The target is a type II toxin-antitoxin system RelE/ParE family toxin from Faecousia: MSTQVVFTGTAKNDLREIAVHLAKRSGSRELAVRFVRELQEQTAILAQFPESGAFPQDRMLKSSGFRFLTHKDYLLFYRYERAEGRVYIMAIFHGRRDYLRVMQQYL

The starting design is a 92-residue minibinder: SDEELERAIREVFEKAERADLQSAGQAVALLFRIAKNPRLSERAVRLARSLAERLVRRFPEAKPLRDHLKKTPPGDYDKETVIEDMRESFPL

Modelled complex:
């Protein structure tokens, strides 16, 4: 049984912002688009294994059902809604950021 | 204790081995994170890696997940947190 992976409006905006940042830094729109595609492709494993992401160490985020995947120093935070058969990608950001500050909006 | 961790590792494996692909995938993820955790004993790391690979052989559909996890940076979780996560994922 396959779970549907859904990107929230916030996560879609995160991908856009990452693409803009990377294009400016690298001077290459192609590299930026490819990297964002890589990030999206990492979430595909969650369709078959929605509970395979790591737990955040923060107890409030963990108890709220958050998990995350890691790709090339980026974190992809998500929640698995079992009753709906869906995974919601909630935020995508570079791991050097304080994830508690980024994720505060969901607490 | 290290003995408690190793017992939890074996319990996760035994439950997942006798269950389904979803349970196997969750167990593979937990066990490979143990195998990459620099804070845990070499004995626990070797046990977790061995049992995770056995789960992948029994449930070959978990190979893409195993391959993804090999590329994931190592976690830095203490022993108590790891045991808690395993028990919450595979309750008795």
């Amino acid at each position: 049984m396959s779970t549907q992976v859904v990107f929230t409006g916030t996560a879609k905006n995160d991908l856009r912002e990452i693409a803009v940042h990377l294009a400016k830094r690298s001077g290459s729109r192609e590299l930026a688009v490819r990297f964002v595609r890589e990030l999206q492709e990492q979430t595909a494993i969650l369709a078959q294994f929605p509970e395979s992401g790591a737990f955040p160490q923060d107890r409030m985020l963990k108890s709220s059902g958050f998990r995350f995947l890691t790709h090339k120093d980026y974190l992809l935070f998500y929640r698995y809604e079992r009753a709906e058969g869906r995974v919601y990608i909630m935020a995508i950001f570079h791991g050097r950021r304080d994830y508690l500050r980024v994720m505060q909006q969901y607490l | 204790s290290d003995e408690e961790l190793e017992r939890a590792i074996r319990e996760v494996f035994e439950k997942a081995e006798r269950a389904d692909l979803q349970s196997a995938g969750q167990a593979v993820a937990l066990l490979f994170r143990i195998a990459k955790n620099p804070r845990l004993s070499e004995r626990a790391v070797r046990l977790a890696r061995s049992l995770a690979e056995r789960l992948v052989r029994r449930f070959p559909e978990a190979k893409p997940l195993r391959d993804h996890l090999k590329k994931t940076p190592p976690g830095d979780y203490d022993k108590e947190t790891v045991i808690e996560d395993m028990r919450e994922s595979f309750p008795l």

The site centres on a target loop running from F49 to Q57, flanked by helical residues such as I45 and K62 and a strand carrying T70. The binder meets it with helices 2, 4 and 5 and the loop between the last two. All structures and binding effects here are computed, not measured in a laboratory. Each design is made from, and compared with, the best so far, called the parent.

## Design 1: L65F

Binder L65, in helix 4, rests against target I45, F49 and S52. Incorporating L65F is predicted to reduce affinity sharply. No reliable pose emerges, perhaps because a rigid ring cannot fit where leucine does.

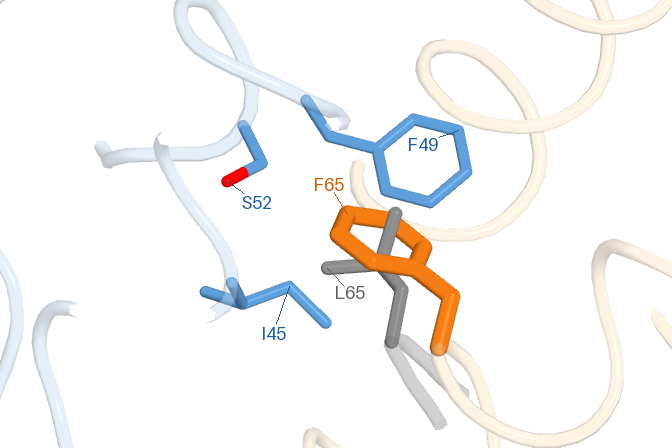
L65F beside target I45, F49 and S52, with the old side chain gray, the new one orange and target residues blue. These views use one predicted model apiece and draw its polar contacts as dashes; a bond that most other predictions lack is treated as absent in the text.

## Design 2: D85G

Binder D85, in helix 5, lies against target F55 and forms a salt bridge with K62. In the presence of D85G, modelled binding appears greatly diminished. The binder's placement becomes uncertain. Glycine removes the contacting side chain and may also loosen the helix.

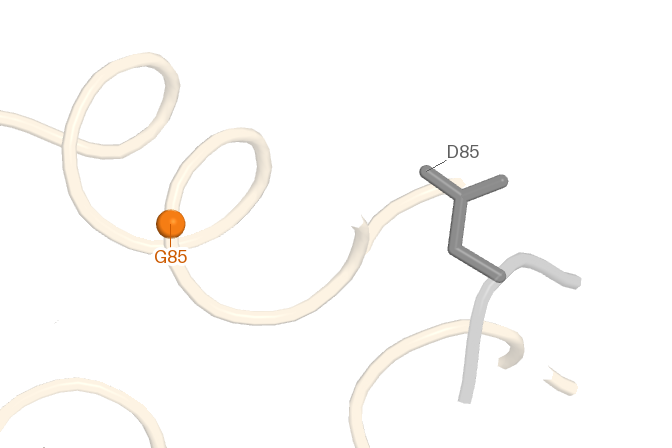
D85G, with the parent laid onto the new pose.

## Design 3: D85N

Consider D85N, which puts an amide in place of the same carboxylate beside target F55 and K62. It tends to improve predicted binding, and this design becomes the parent. N85 still touches F55 and now hydrogen-bonds to K62, suggesting that the position needs a polar side chain but no charge. The contacts alone do not explain the gain.

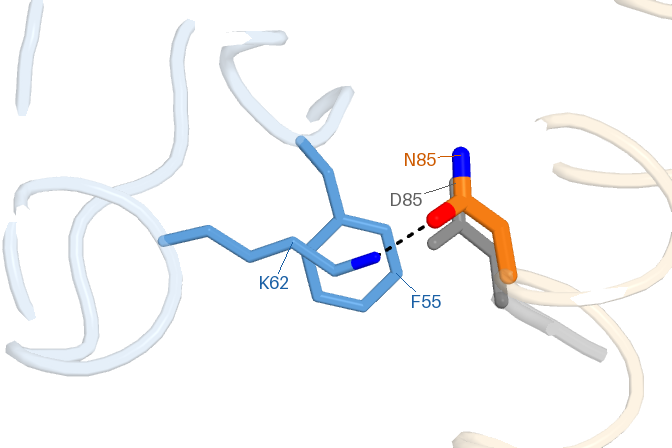
D85N with target F55 and K62.

## Design 4: E84Y

Next door, binder E84 makes a salt bridge with target R59. Incorporating E84Y is expected to weaken binding severely. The complex has no dependable pose, plausibly because neutral, bulky tyrosine cannot replace the charge pair.

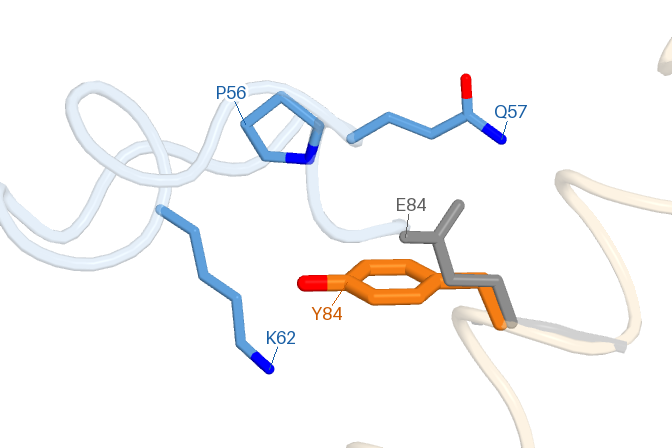
E84Y near target P56, Q57 and K62, with the parent laid onto the new pose.

## Design 5: R33Y

Binder R33, in helix 2, hydrogen-bonds to the backbone of target S52 and lies across G53 and A54. With R33Y present, computed binding appears much weaker. Yet tyrosine keeps those contacts and adds a hydrogen bond to the A54 backbone. Binder E84 gains a salt bridge to target K62, and the backbone of binder D76 bonds to target Q57. These added contacts leave the loss unexplained.

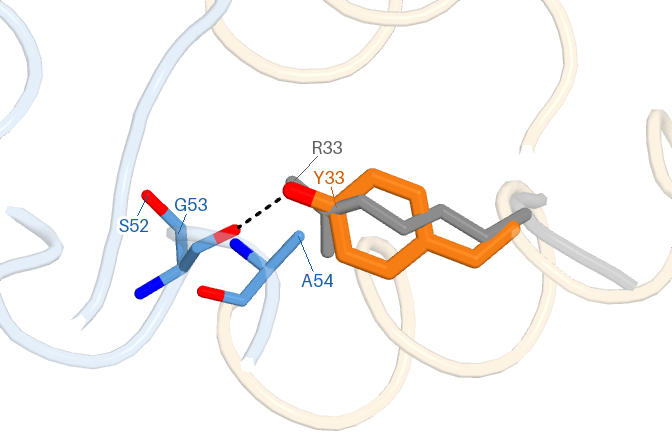
R33Y with target S52, G53 and A54.

## Design 6: S89M

Consider S89M, at a helix 5 position that only grazes target F55. It worsens predicted binding considerably. Methionine does settle against F55, so the cost may lie in accommodating a long side chain beside a ring that binder N85 already touches.

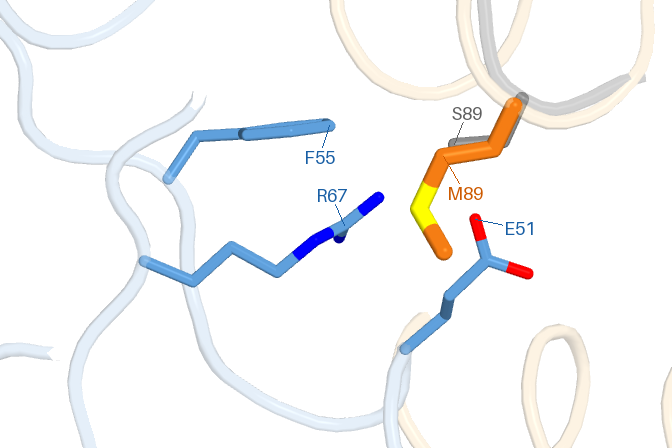
S89M with target E51, F55 and R67.

## Design 7: R33I

R33I replaces the arginine that runs along target S52, G53 and A54. Incorporating it is predicted to lower affinity steeply. No trustworthy pose is found. Isoleucine is short and branched, and its side chain cannot hydrogen-bond, so it probably suits this stretch of backbone poorly.

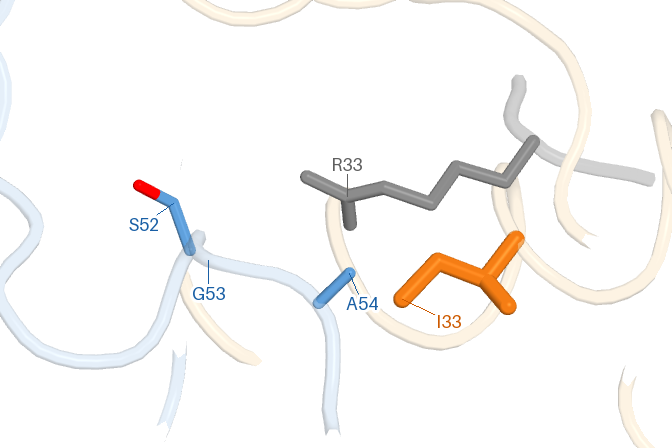
R33I with target S52, G53 and A54.

## Design 8: H68F

Binder H68, in helix 4, touches target Q42 and hydrogen-bonds to it. In the presence of H68F, modelled binding appears far weaker. The pose is left in doubt. Phenylalanine keeps a ring but lacks histidine's nitrogens, so polarity or smaller size may matter here.

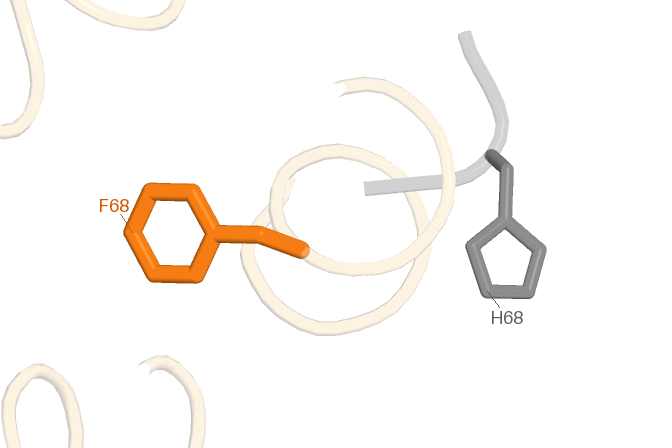
H68F, with the parent superimposed on the new pose.

## Design 9: E61S

Consider E61S, which shortens a helix 4 residue that just brushes target Q48 and F49. It tends to leave predicted binding alone and is not carried forward. Serine makes equally faint contact, suggesting that the glutamate contributes little.

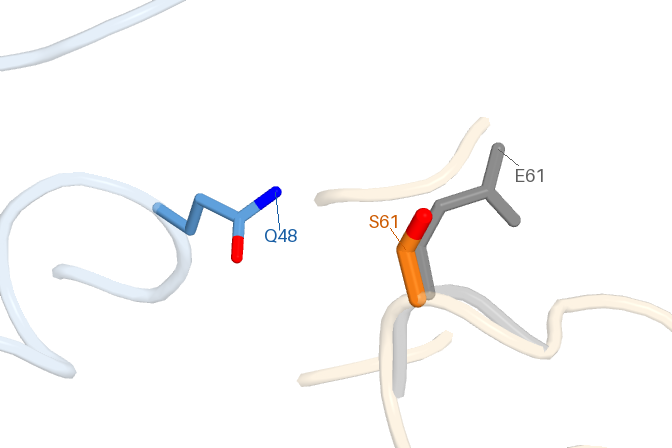
E61S with target Q48.

## Design 10: R33M

R33M again changes the arginine bonded to the backbone of target S52. Incorporating it is expected to reduce affinity greatly. Methionine finds no lasting contact. Binder Q22 loses its hydrogen bond to the target Q48 backbone, although the backbone of binder D76 gains one to target Q57. A flexible chain without arginine's polar tip seems insufficient.

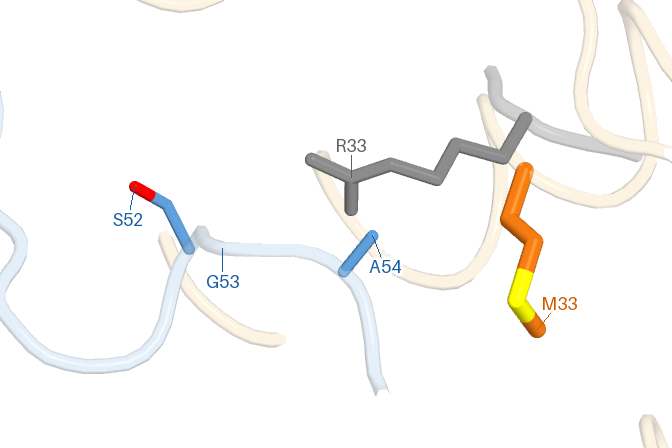
R33M with target S52, G53 and A54.

## Design 11: A62Y

Binder A62, in helix 4, scarcely reaches target F49. With A62Y in place, computed binding appears severely diminished. Tyrosine presses against F49, and binder Q26 gains a hydrogen bond to target R67. Neither explains the loss, though a large ring may disturb how the binder's helices sit around F49.

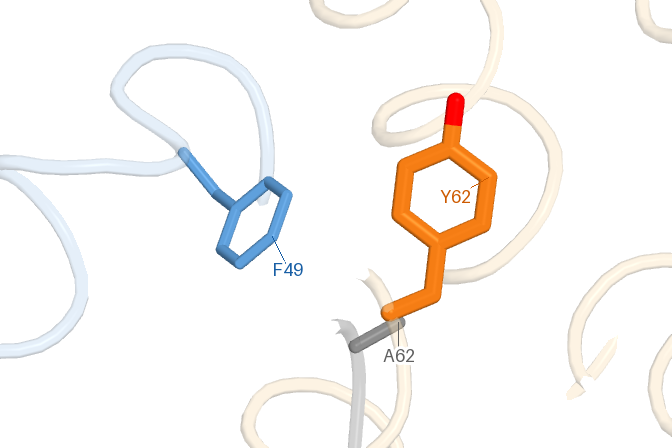
A62Y with target F49.

## Design 12: T72Q

Consider T72Q, in the binder's loop, where threonine makes only glancing contact with target T70. It improves predicted binding and joins D85N in the parent. Q72 lies against T70 and hydrogen-bonds to its backbone, probably thanks to glutamine's longer reach.

Other shifts may contribute. Binder Q22 trades its hydrogen bond to the target Q48 backbone for one to Y80. Binder H68 gives up its bond to target Q42 and leans on L69, while the backbone of binder D76 bonds to target Q57.

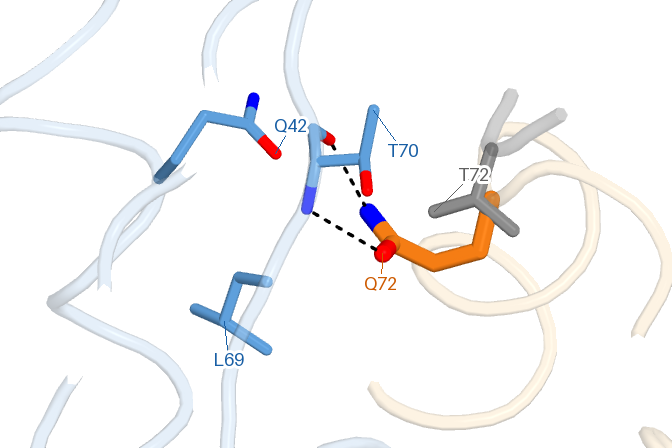
T72Q with target Q42, L69 and T70.

## Design 13: P64V

Binder P64, in helix 4, lightly touches target I45. Incorporating P64V is predicted to leave affinity about the same, so the parent stays. Valine makes fuller contact with I45, which may add little because binder L65 already covers that residue.

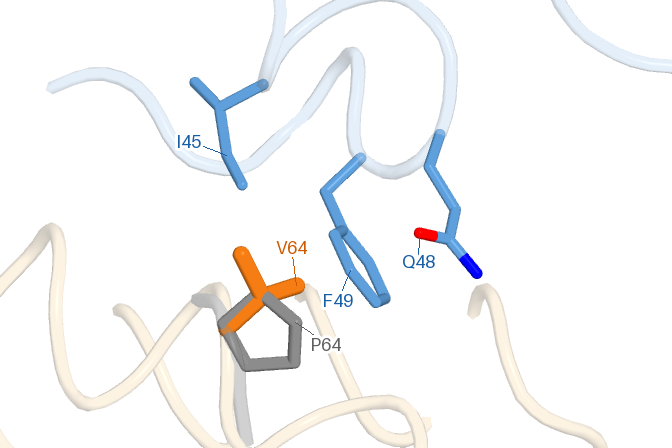
P64V with target I45, Q48 and F49.

## Design 14: R33Y

In the parent carrying T72Q, binder R33 still bonds to the target S52 backbone and spans G53 and A54. In the presence of R33Y, modelled binding appears diminished. Tyrosine stays against G53 and A54 but this time loses the hydrogen bond. Binder Y77 gains contact with target F55, while binder Q22 loses its bond to target Y80. Since tyrosine falls short with or without backbone bonds, arginine's charge or shape may be what counts.

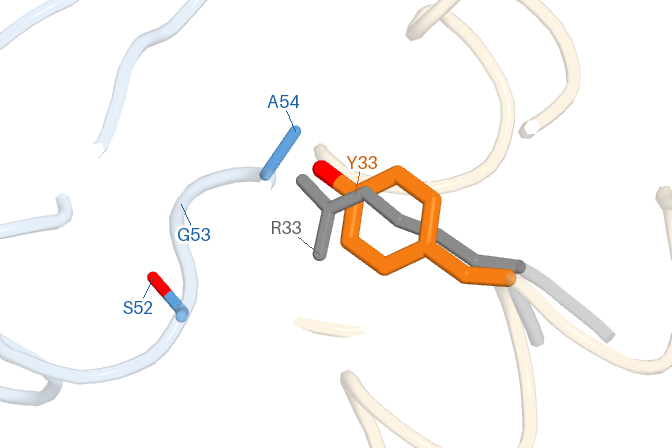
R33Y alongside target S52, G53 and A54.

## Design 15: P73Y

Consider P73Y, which replaces a loop proline resting on target T70. It makes predicted binding much worse. The binder cannot be placed with confidence. Proline restricts the backbone and may hold the loop in shape, and tyrosine may also be too large.

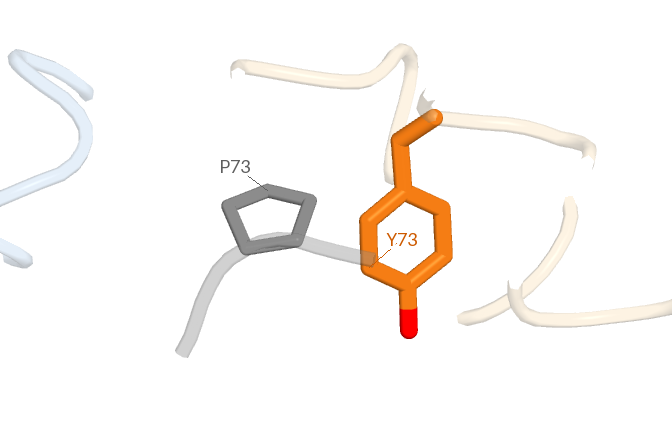
P73Y, with the parent overlaid on the new pose.

## Design 16: L21Q

Binder L21, in helix 2, sits against target F49. Incorporating L21Q is expected to reduce affinity. Glutamine keeps the contact, but a polar amide is probably a poorer partner than leucine for a hydrophobic ring.

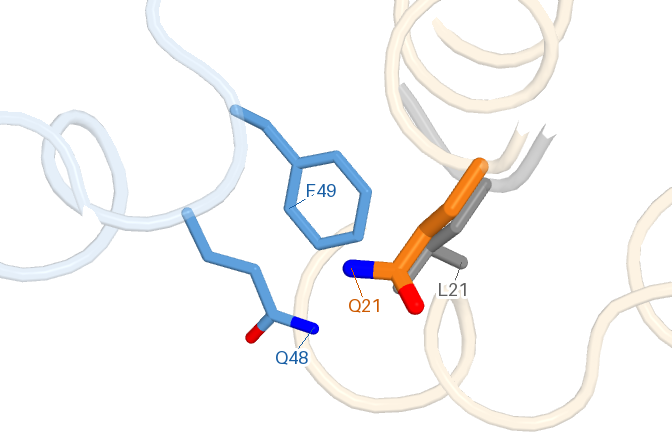
L21Q with target Q48 and F49.

## Design 17: E61W

Binder E61 makes only marginal contact with target Q48 and F49. With E61W present, computed binding appears sharply reduced. Tryptophan reaches F49, but binder L21 loses that ring and binder L65 loses target I45. As serine is tolerated here, the likely problem is bulk displacing established packing.

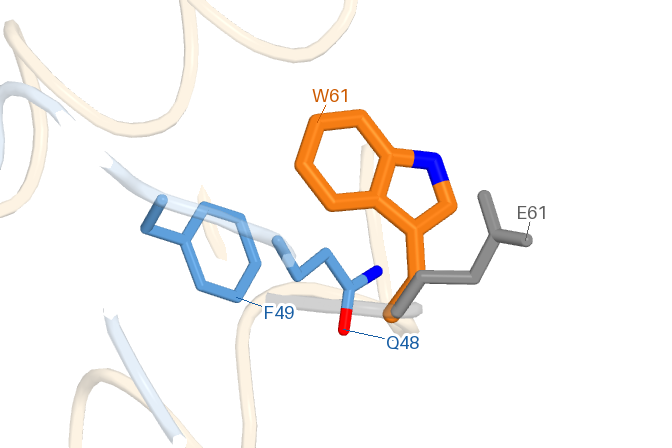
E61W with target Q48 and F49.

## The resulting binder

The best design is Design 12, carrying D85N+T72Q, and it is predicted to bind far better than the start, with a confidently modelled interface. Its sequence is: SDEELERAIREVFEKAERADLQSAGQAVALLFRIAKNPRLSERAVRLARSLAERLVRRFPEAKPLRDHLKKQPPGDYDKETVIENMRESFPL

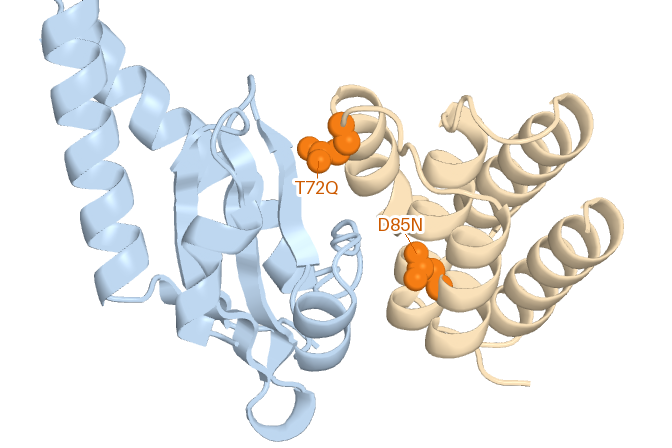
The whole complex, with the target pale blue, the binder pale orange and the side chains of D85N+T72Q as orange spheres.

The predictions favor medium-sized hydrophobic side chains around target F49, supplied by binder L21 and L65, with L65 also covering target I45. They favor hydrogen bonds to the target's backbone as well: binder R33 to target S52, and binder Q72 to target T70. Arginine outperforms tyrosine, isoleucine and methionine at position 33. Binder Y77 likewise bonds to the backbone of target F55, although no substitution tests it.

Facing target R59 and K62, the preferred helix 5 has an acidic E84 and a neutral amide at 85, with the untested E88 adding a salt bridge. Binder H68 and P73 each fare much better than the larger aromatic tried in their place.

Binder positions 61 and 64 tolerate serine and valine, respectively, without gain. The predictions disfavor glycine at 85, phenylalanine at 65, a polar amide at 21, and bulky side chains at the lightly contacting positions 61, 62 and 89, where touching more of the target comes with much weaker modelled binding.